Editing a minibinder against a Halolactibacillus flagellar protein

Target, a flagellar protein from Halolactibacillus or possibly one domain of it: MGIDINPLPKQAMLPSTRQIKEPLKPSQTFQSVLQQKKSVLTLTKHAQERMVERNIVLNQEKWQSIATQVEKAKQKGITDSLVLTNEAALVVSAKNQTVITMMDRQEASEKIFTNINGTIIID

Starting binder, 74 residues: SEIERFLREGRRYMRDNFASERRSFGRMRRAARKRNPKAVKEIAEWERDFLADQREFFEEIFREFIEAVEAAEQ

The predicted pose of the binder on its target:
């Protein structure tokens, strides 16, 4: 029997890749602009390339959970965090709210992570 | 000028931020050197790519601000 499937809403939404555009005003200070631009979790070009190369897929809910927990970590003074999910391990600069790199769980199991002052586990 | 002020503030932040990040990556490499020498090279690659991404991010902010000031002067 054929399947009559309506298209779902977008299945996954990636974190911003620094494409957030807000008009700047000449009166703004550098610090205020910086805070606007860094209010969301982003990925470096390297992390994006690794995600594609490793065929890592994280759904929208998981990306949101990661972003929320990284922000909490930043508020607690954590600078560098390891985020573990079932699909992947992410090295994140919580200070900059930026994913530095990603790897699948098999690759991660063979690595030693150093100078991490926070660990976030996402189911 | 507003442009001169903004760029001065931004360049100071960039200098301090890059120095801090280089120290952080340096600590990661030193901690890894004894236990996992292969990771030292990977962390150096992470650092290079991260700092390049950050530089591009700051440079875009400077361009956007300059454009905003120039548009307001029209």
């Amino acid at each position: 029997m054929g399947i009559d499937i309506n298209p779902l809403p977008k299945q996954a939404m990636l974190p911003s890749t620094r494409q957030i555009k807000e008009p700047l005003k000449p009166s703004q200070t550098f610090q205020s602009v910086l805070q606007q631009k860094k209010s969301v979790l982003t990925l470096t070009k390297h992390a994006q390339e690794r995600m594609v190369e490793r065929n890592i897929v994280l759904n929208q809910e998981k990306w949101q959970s990661i972003a929320t927990q990284v922000e909490k970590a930043k508020q607690k003074g954590i600078t560098d965090s390891l985020v573990l999910t079932n699909e992947a391990a992410l090295v994140v600069s919580a200070k900059n709210q930026t994913v530095i790199t990603m790897m699948d769980r098999q690759e991660a199991s063979e690595k030693i992570f150093t100078n991490i002052n926070g660990t976030i586990i996402i189911d | 000028s507003e442009i001169e002020r903004f760029l001065r503030e931004g360049r100071r932040y960039m200098r301090d931020n890059f120095a801090s990040e280089r120290r952080s990556f340096g600590r990661m490499r030193r901690a890894a050197r004894k236990r996992n020498p292969k990771a030292v090279k990977e962390i150096a690659e992470w650092e290079r790519d991260f700092l390049a991404d950050q530089r591009e991010f700051f440079e875009e902010i400077f361009r956007e601000f300059i454009e905003a000031v120039e548009a307001a002067e029209q």

The starting binder lays two helices across the target. The site includes a largely nonpolar stretch at the target's P26, F30, V33 and L34, a surface running from V91 to T101, and a loop from K111 to N115. All structures and binding effects here are computed, not measured, and may be mistaken. Edits always name binder residues, and each variant is built from and compared with the best design so far.

1. What does E9D + Y13F + Q54Y do to affinity for the target? Prediction: It lowers it, so the starting design stays. In the first helix, the shorter D9 loses E9's hydrogen bond to the backbone of target F30, while F13 still rests against target F30 and L34. In the second helix, Y54 gains a hydrogen bond to target N96. The lost backbone bond may outweigh that gain, though the edits cannot be judged separately.

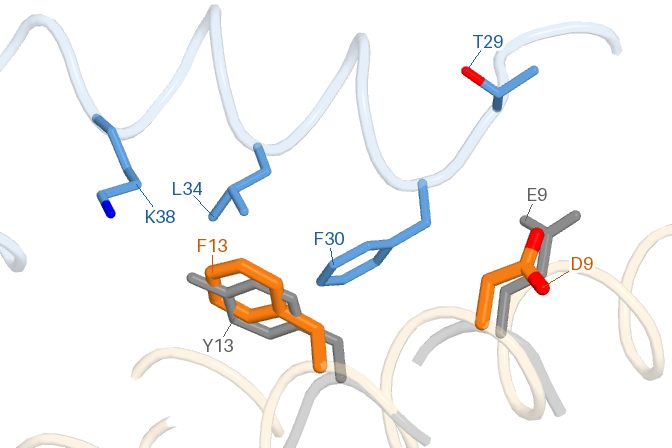
Y13F and E9D beside target T29, F30, L34 and K38, with old side chains gray, new ones orange and target residues blue. In every panel, a dashed line is a polar contact in that particular model; the description keeps to bonds found in a majority of the models.

2. What is the expected binding outcome of S20E + A39M? Prediction: Probably improved binding, and both edits are kept. S20's hydrogen bond to target K95 becomes a salt bridge with E20. Early in the second helix, A39 had no lasting contact, whereas the long, flexible M39 reaches target K111, I112 and F113. Either the charge pairing or the added nonpolar contact could be responsible.

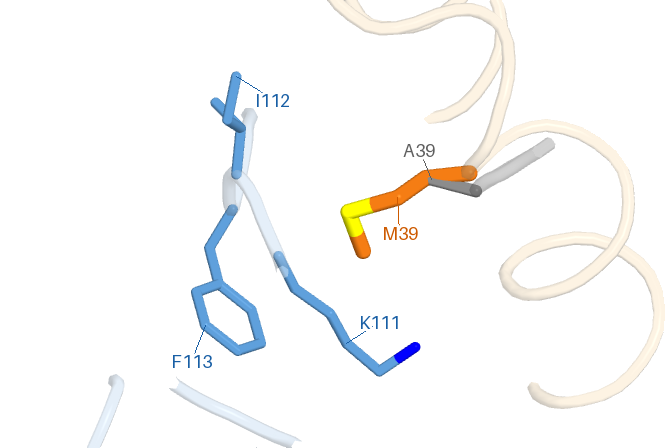
A39M with target K111, I112 and F113.

3. Could A32H + F57L give the binder a tighter hold on the target? Prediction: Yes, a tighter hold, and both edits carry forward. A32, late in the first helix, only grazed target T114. H32 lies against target I112 and T114 and hydrogen-bonds to the I112 backbone. L57 keeps the phenylalanine's contacts with target L34, K37 and K38, so histidine's new grip on the loop is the more visible explanation.

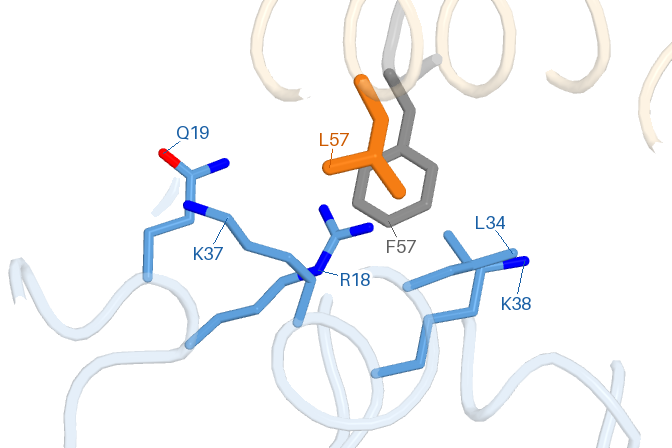
F57L with target R18, Q19, L34, K37 and K38.

4. Does the binder bind worse after Q54Y + I61V than the best design so far? Prediction: Yes, much worse, and the pair is dropped. Y54 keeps glutamine's hydrogen bond to target K38 and adds bonding to target N96. In the second helix, the smaller V61 still meets target F30, V33 and K37 but loses L34. The binder's E21 also loses its salt bridge to target K95. Extra hydrogen bonds apparently cannot offset a poorer fit elsewhere.

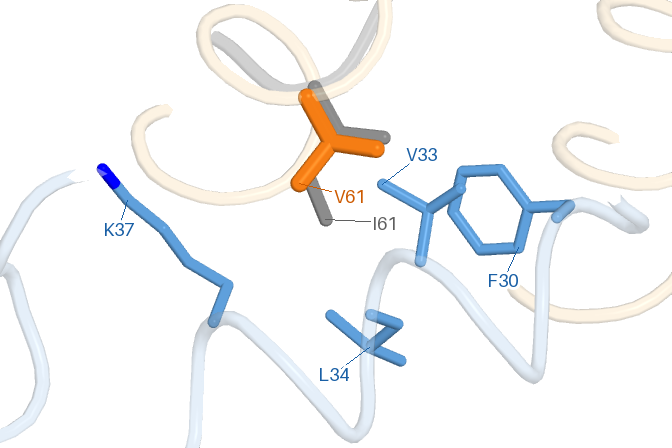
I61V with target F30, V33, L34 and K37.

5. How does H32A + Q54N affect affinity? Prediction: It lowers it sharply, and neither edit is kept. A32 gives up histidine's hold on target I112 and T114, and N54, one carbon shorter than glutamine, loses the hydrogen bond to target K38. The binder's E21 also loses its bridge to target K95 and sits near the like-charged target D80. Shortening both side chains may unsettle the interface beyond the edited positions.

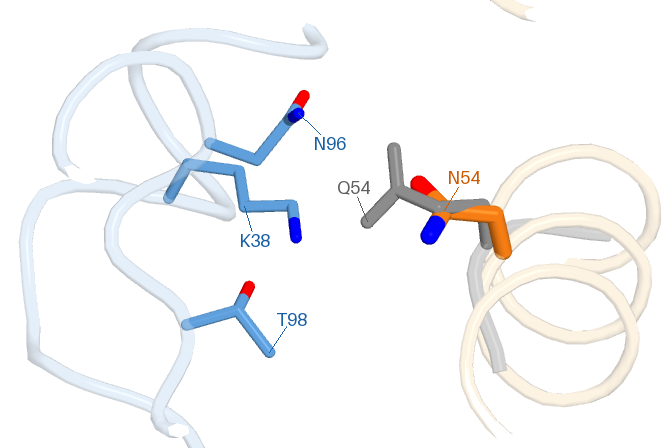
Q54N with target K38, N96 and T98.

6. What binding outcome is expected from E2R + N17F + Q54F? Prediction: Probably improved binding, and all three edits are adopted. Near the binder's N terminus, R2 touches target P26 as E2 did. F17 settles against target N96, which N17 only brushed. F54 trades the hydrogen bond to target K38 for contact with target R18, N96 and T98. Broad rings can cover even polar side chains, which may compensate for binder R5 losing its bonds to the target backbone.

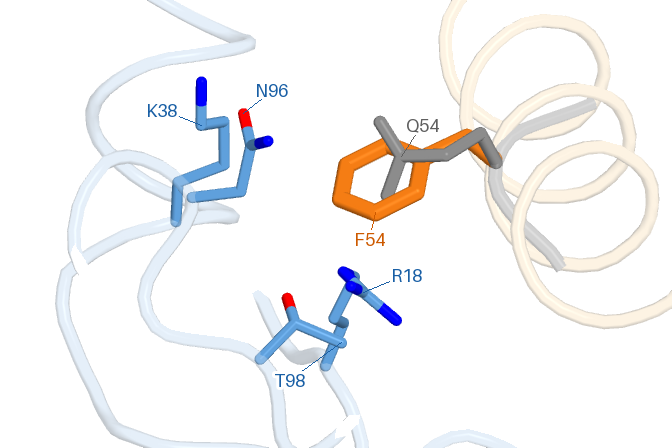
Q54F with target R18, K38, N96 and T98.

7. Could E21I + F65D tighten the binder's hold? Prediction: No, the hold is far looser, and the edits are discarded. The variant cannot be placed reliably on the target, so its contacts are unknown. E21 had paired with target K95 and hydrogen-bonded to target N96, neither of which an isoleucine side chain can do. F65 had covered target P26, a nonpolar ring that offers aspartate no charge partner. Either mismatch could matter.

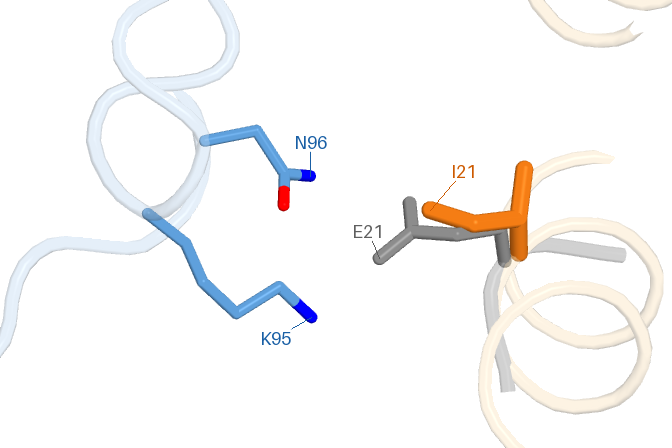
E21I, laid onto the earlier design's pose, with target K95 and N96.

8. Is binding worse after R2L + F54V? Prediction: Yes, far worse, so R2 and F54 stay. L2 preserves the contact with target P26, but V54 loses the ring's contacts with target R18, N96 and T98 and finds no steady replacement. The binder's S24 and R27 also lose their hydrogen bonds to target N115. Valine is nonpolar too, but is probably too short to span this gap.

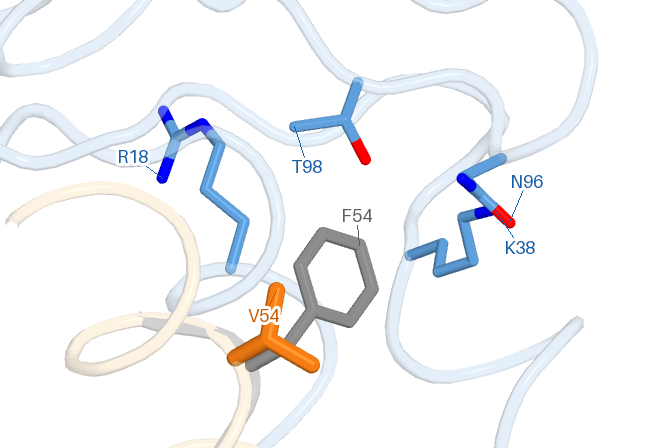
F54V with target R18, K38, N96 and T98.

9. What does Y13W + E42D do to affinity? Prediction: It lowers it greatly, and both edits are set aside. The bulkier W13 keeps tyrosine's contacts with target F30 and L34 but loses Q31. In the second helix, D42 retains the salt bridge to target K111 and is no longer close to the like-charged target E107. Binder R27 loses its hydrogen bond to target N115. These modest changes do not explain so large a drop.

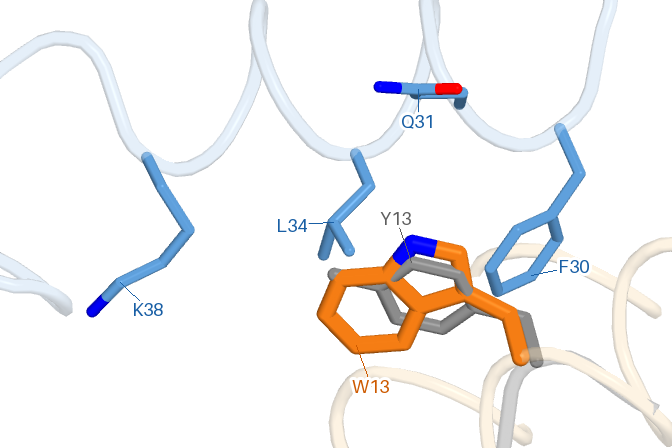
Y13W with target F30, Q31, L34 and K38.

10. What is the expected outcome of E20S + H32A + F65Y? Prediction: Probably diminished binding, so the best design so far stands. S20 hydrogen-bonds to target K95, which E20 by now only skims. Y65 stays against target P26 and adds a hydrogen bond to its backbone. A32, however, loses histidine's bond to target I112 and its snug fit against the loop, which plausibly costs more than the other edits supply.

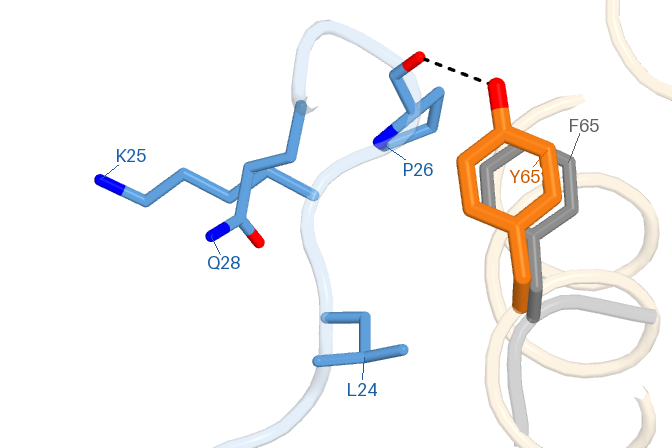
F65Y with target L24, K25, P26 and Q28.

11. Could I61V + F62R give a tighter hold? Prediction: No, a much looser one, and neither edit is retained. This time V61 reaches the same target residues as isoleucine: F30, V33, L34 and K37. R62 makes only slight contact with target F30, where F62 had rested. Replacing a ring with a charge beside this nonpolar patch is a likely cost, although I61V also appeared in variant 4 and may contribute.

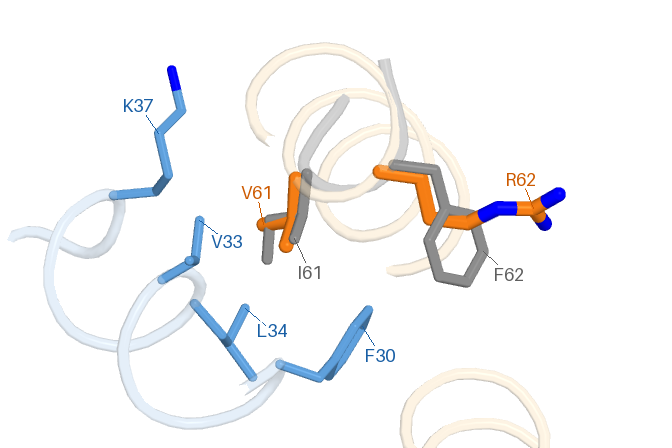
I61V and F62R with target F30, V33, L34 and K37.

12. Does F6M + R27M + F54Y leave the binder worse than the best design so far? Prediction: Yes, much worse, and the edits are dropped. No dependable bound arrangement emerges, so only the old contacts offer clues. M6 removes a ring that lay against target T29, F30 and V33. M27 lacks arginine's means of hydrogen-bonding to target N115, and Y54 adds a hydroxyl to the ring that met target R18, N96 and T98. Their separate effects are unknown.

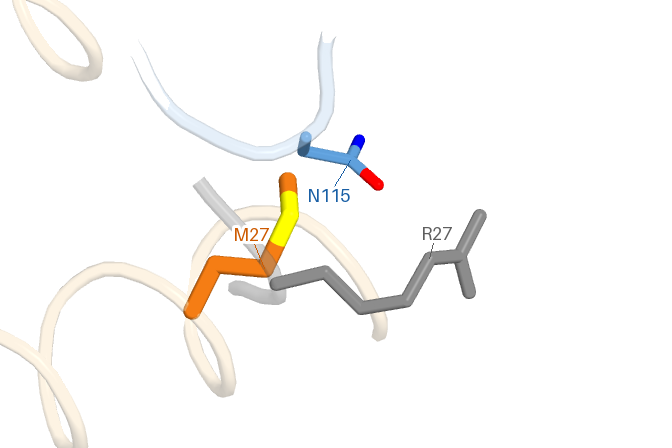
R27M, laid onto the earlier design's pose, with target N115.

13. How does F6H + F58Y affect affinity? Prediction: It lowers it steeply, so both phenylalanines remain. H6 loses the contacts with target T29, F30 and V33 and merely brushes target Q28. In the second helix, Y58 keeps target L34 but loses F30. Both edits bring polar atoms to the surface around target F30, suggesting that it prefers plain hydrocarbon rings here.

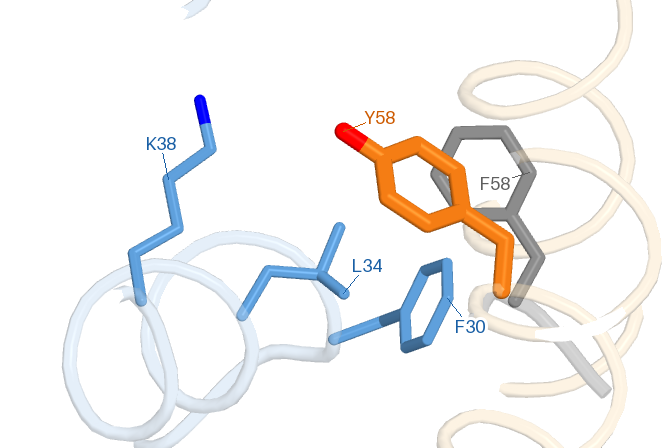
F58Y with target F30, L34 and K38.

14. What outcome is expected from H32A + F65Y? Prediction: Probably diminished binding, and the pair is not kept. Y65 again bonds to the backbone of target P26, while A32 loses target I112 and scarcely reaches T114. This repeats variant 10 with E20 left intact, so the decline does not require E20S. Losing histidine remains the likelier cause, though a cost from tyrosine cannot be excluded.

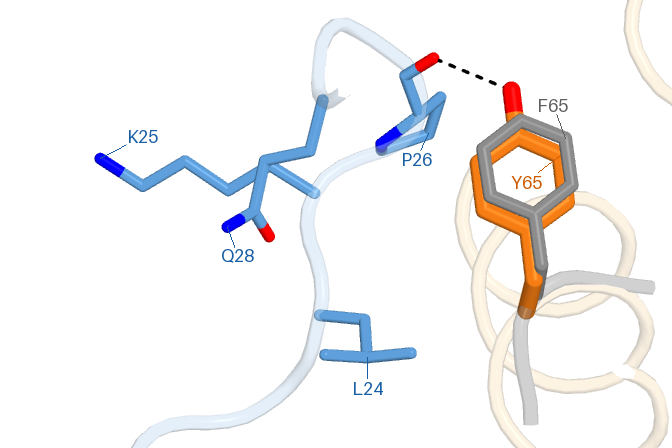
F65Y with target L24, K25, P26 and Q28.

15. Could F58N + I61L strengthen the hold? Prediction: No, it becomes far looser, and both edits are discarded. The variant's position on the target is too uncertain to read new contacts. F58 had covered target F30 and L34, which a small polar asparagine is poorly suited to do. Leucine matches isoleucine in size but branches differently, and may fit less well among target F30, V33, L34 and K37.

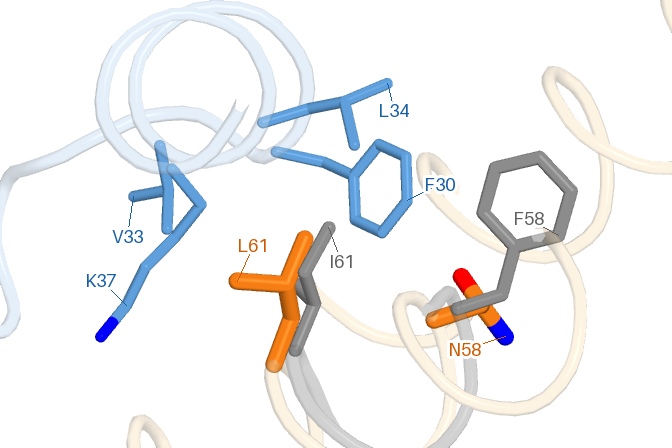
I61L and F58N with target F30, V33, L34 and K37.

16. Is binding worse after A31L + F54Y? Prediction: Yes, it is worse, so A31 and F54 stay. In the first helix, A31 hardly met target T114, whereas L31 forms a backbone hydrogen bond with it and touches target N115. Y54 exchanges phenylalanine's fit against target R18, N96 and T98 for hydrogen bonds to target K38 and T98. Buried surface may be worth more here than bonds that compete with water, but the leucine could also be responsible.

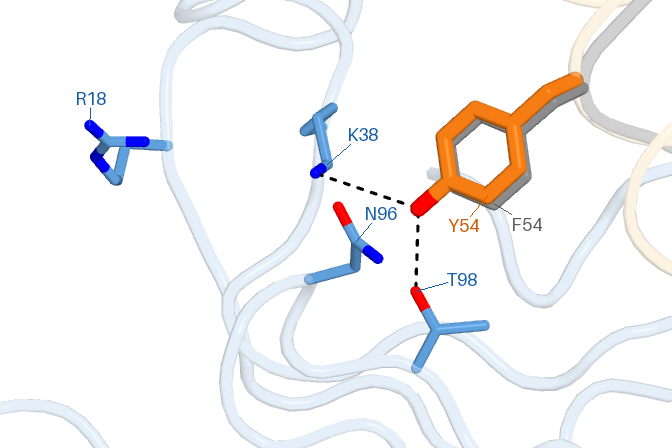
F54Y with target R18, K38, N96 and T98.

17. What does G10F + E21S do to affinity? Prediction: It lowers it substantially, and neither edit is kept. In the first helix, F10 lies against target F30, which glycine hardly reached. The short, neutral S21 loses both the salt bridge to target K95 and the hydrogen bond to target N96. That loss is a plausible cause, though the new ring may also crowd its neighbors, since binder F58 loses contact with target L34.

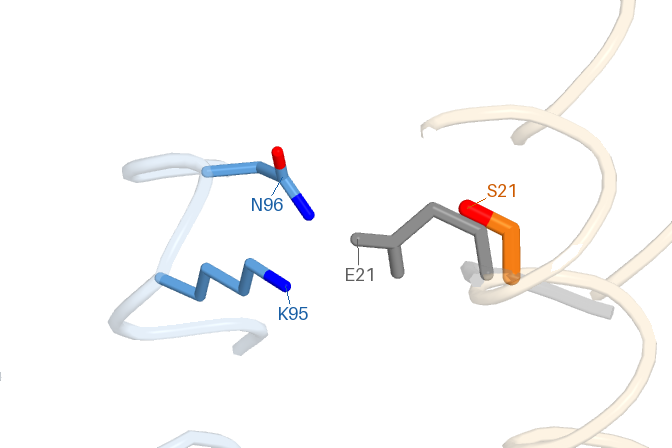
E21S with target K95 and N96.

The best design overall is variant 6, which carries E2R + N17F + S20E + A32H + A39M + Q54F + F57L. It is predicted to bind far better than the start, with a confidently modelled interface.

Final binder: SRIERFLREGRRYMRDFFAEERRSFGRMRRAHRKRNPKMVKEIAEWERDFLADFRELFEEIFREFIEAVEAAEQ

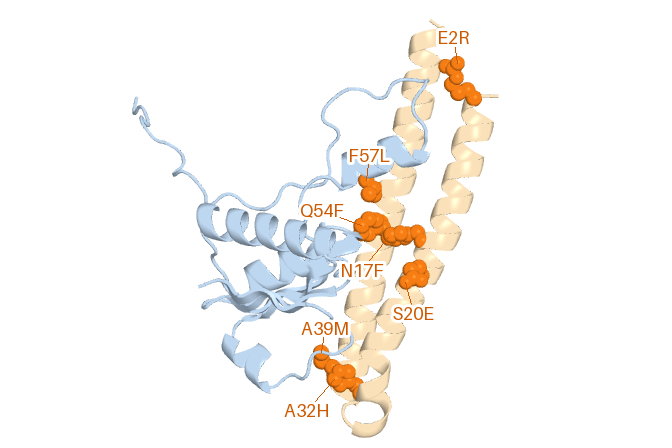
The final complex, with the target pale blue, the binder pale orange and side chains that differ from the start as orange spheres.

The predictions favor a nonpolar cluster around target F30, V33 and L34, built from binder F6, Y13, F58, I61 and F62, with F65 covering target P26. They favor phenylalanine at binder positions 17 and 54 against target N96, glutamate at 21 for target K95 and N96, and histidine at 32 and methionine at 39 along the target's K111 to T114 loop. Binder R27 bonds to target N115, and E42 pairs with target K111. Binder F25, W46 and F50 cover the surface around target I100, though none of them was edited.

The predictions disfavor polar or charged replacements for the phenylalanines around target F30, removing the acid at binder position 21, and shrinking positions 32, 54 or 61. Adding hydrogen bonds through tyrosine at 54 or 65 never accompanied a predicted improvement. Because every variant combines edits, these preferences are inferences from groups of changes.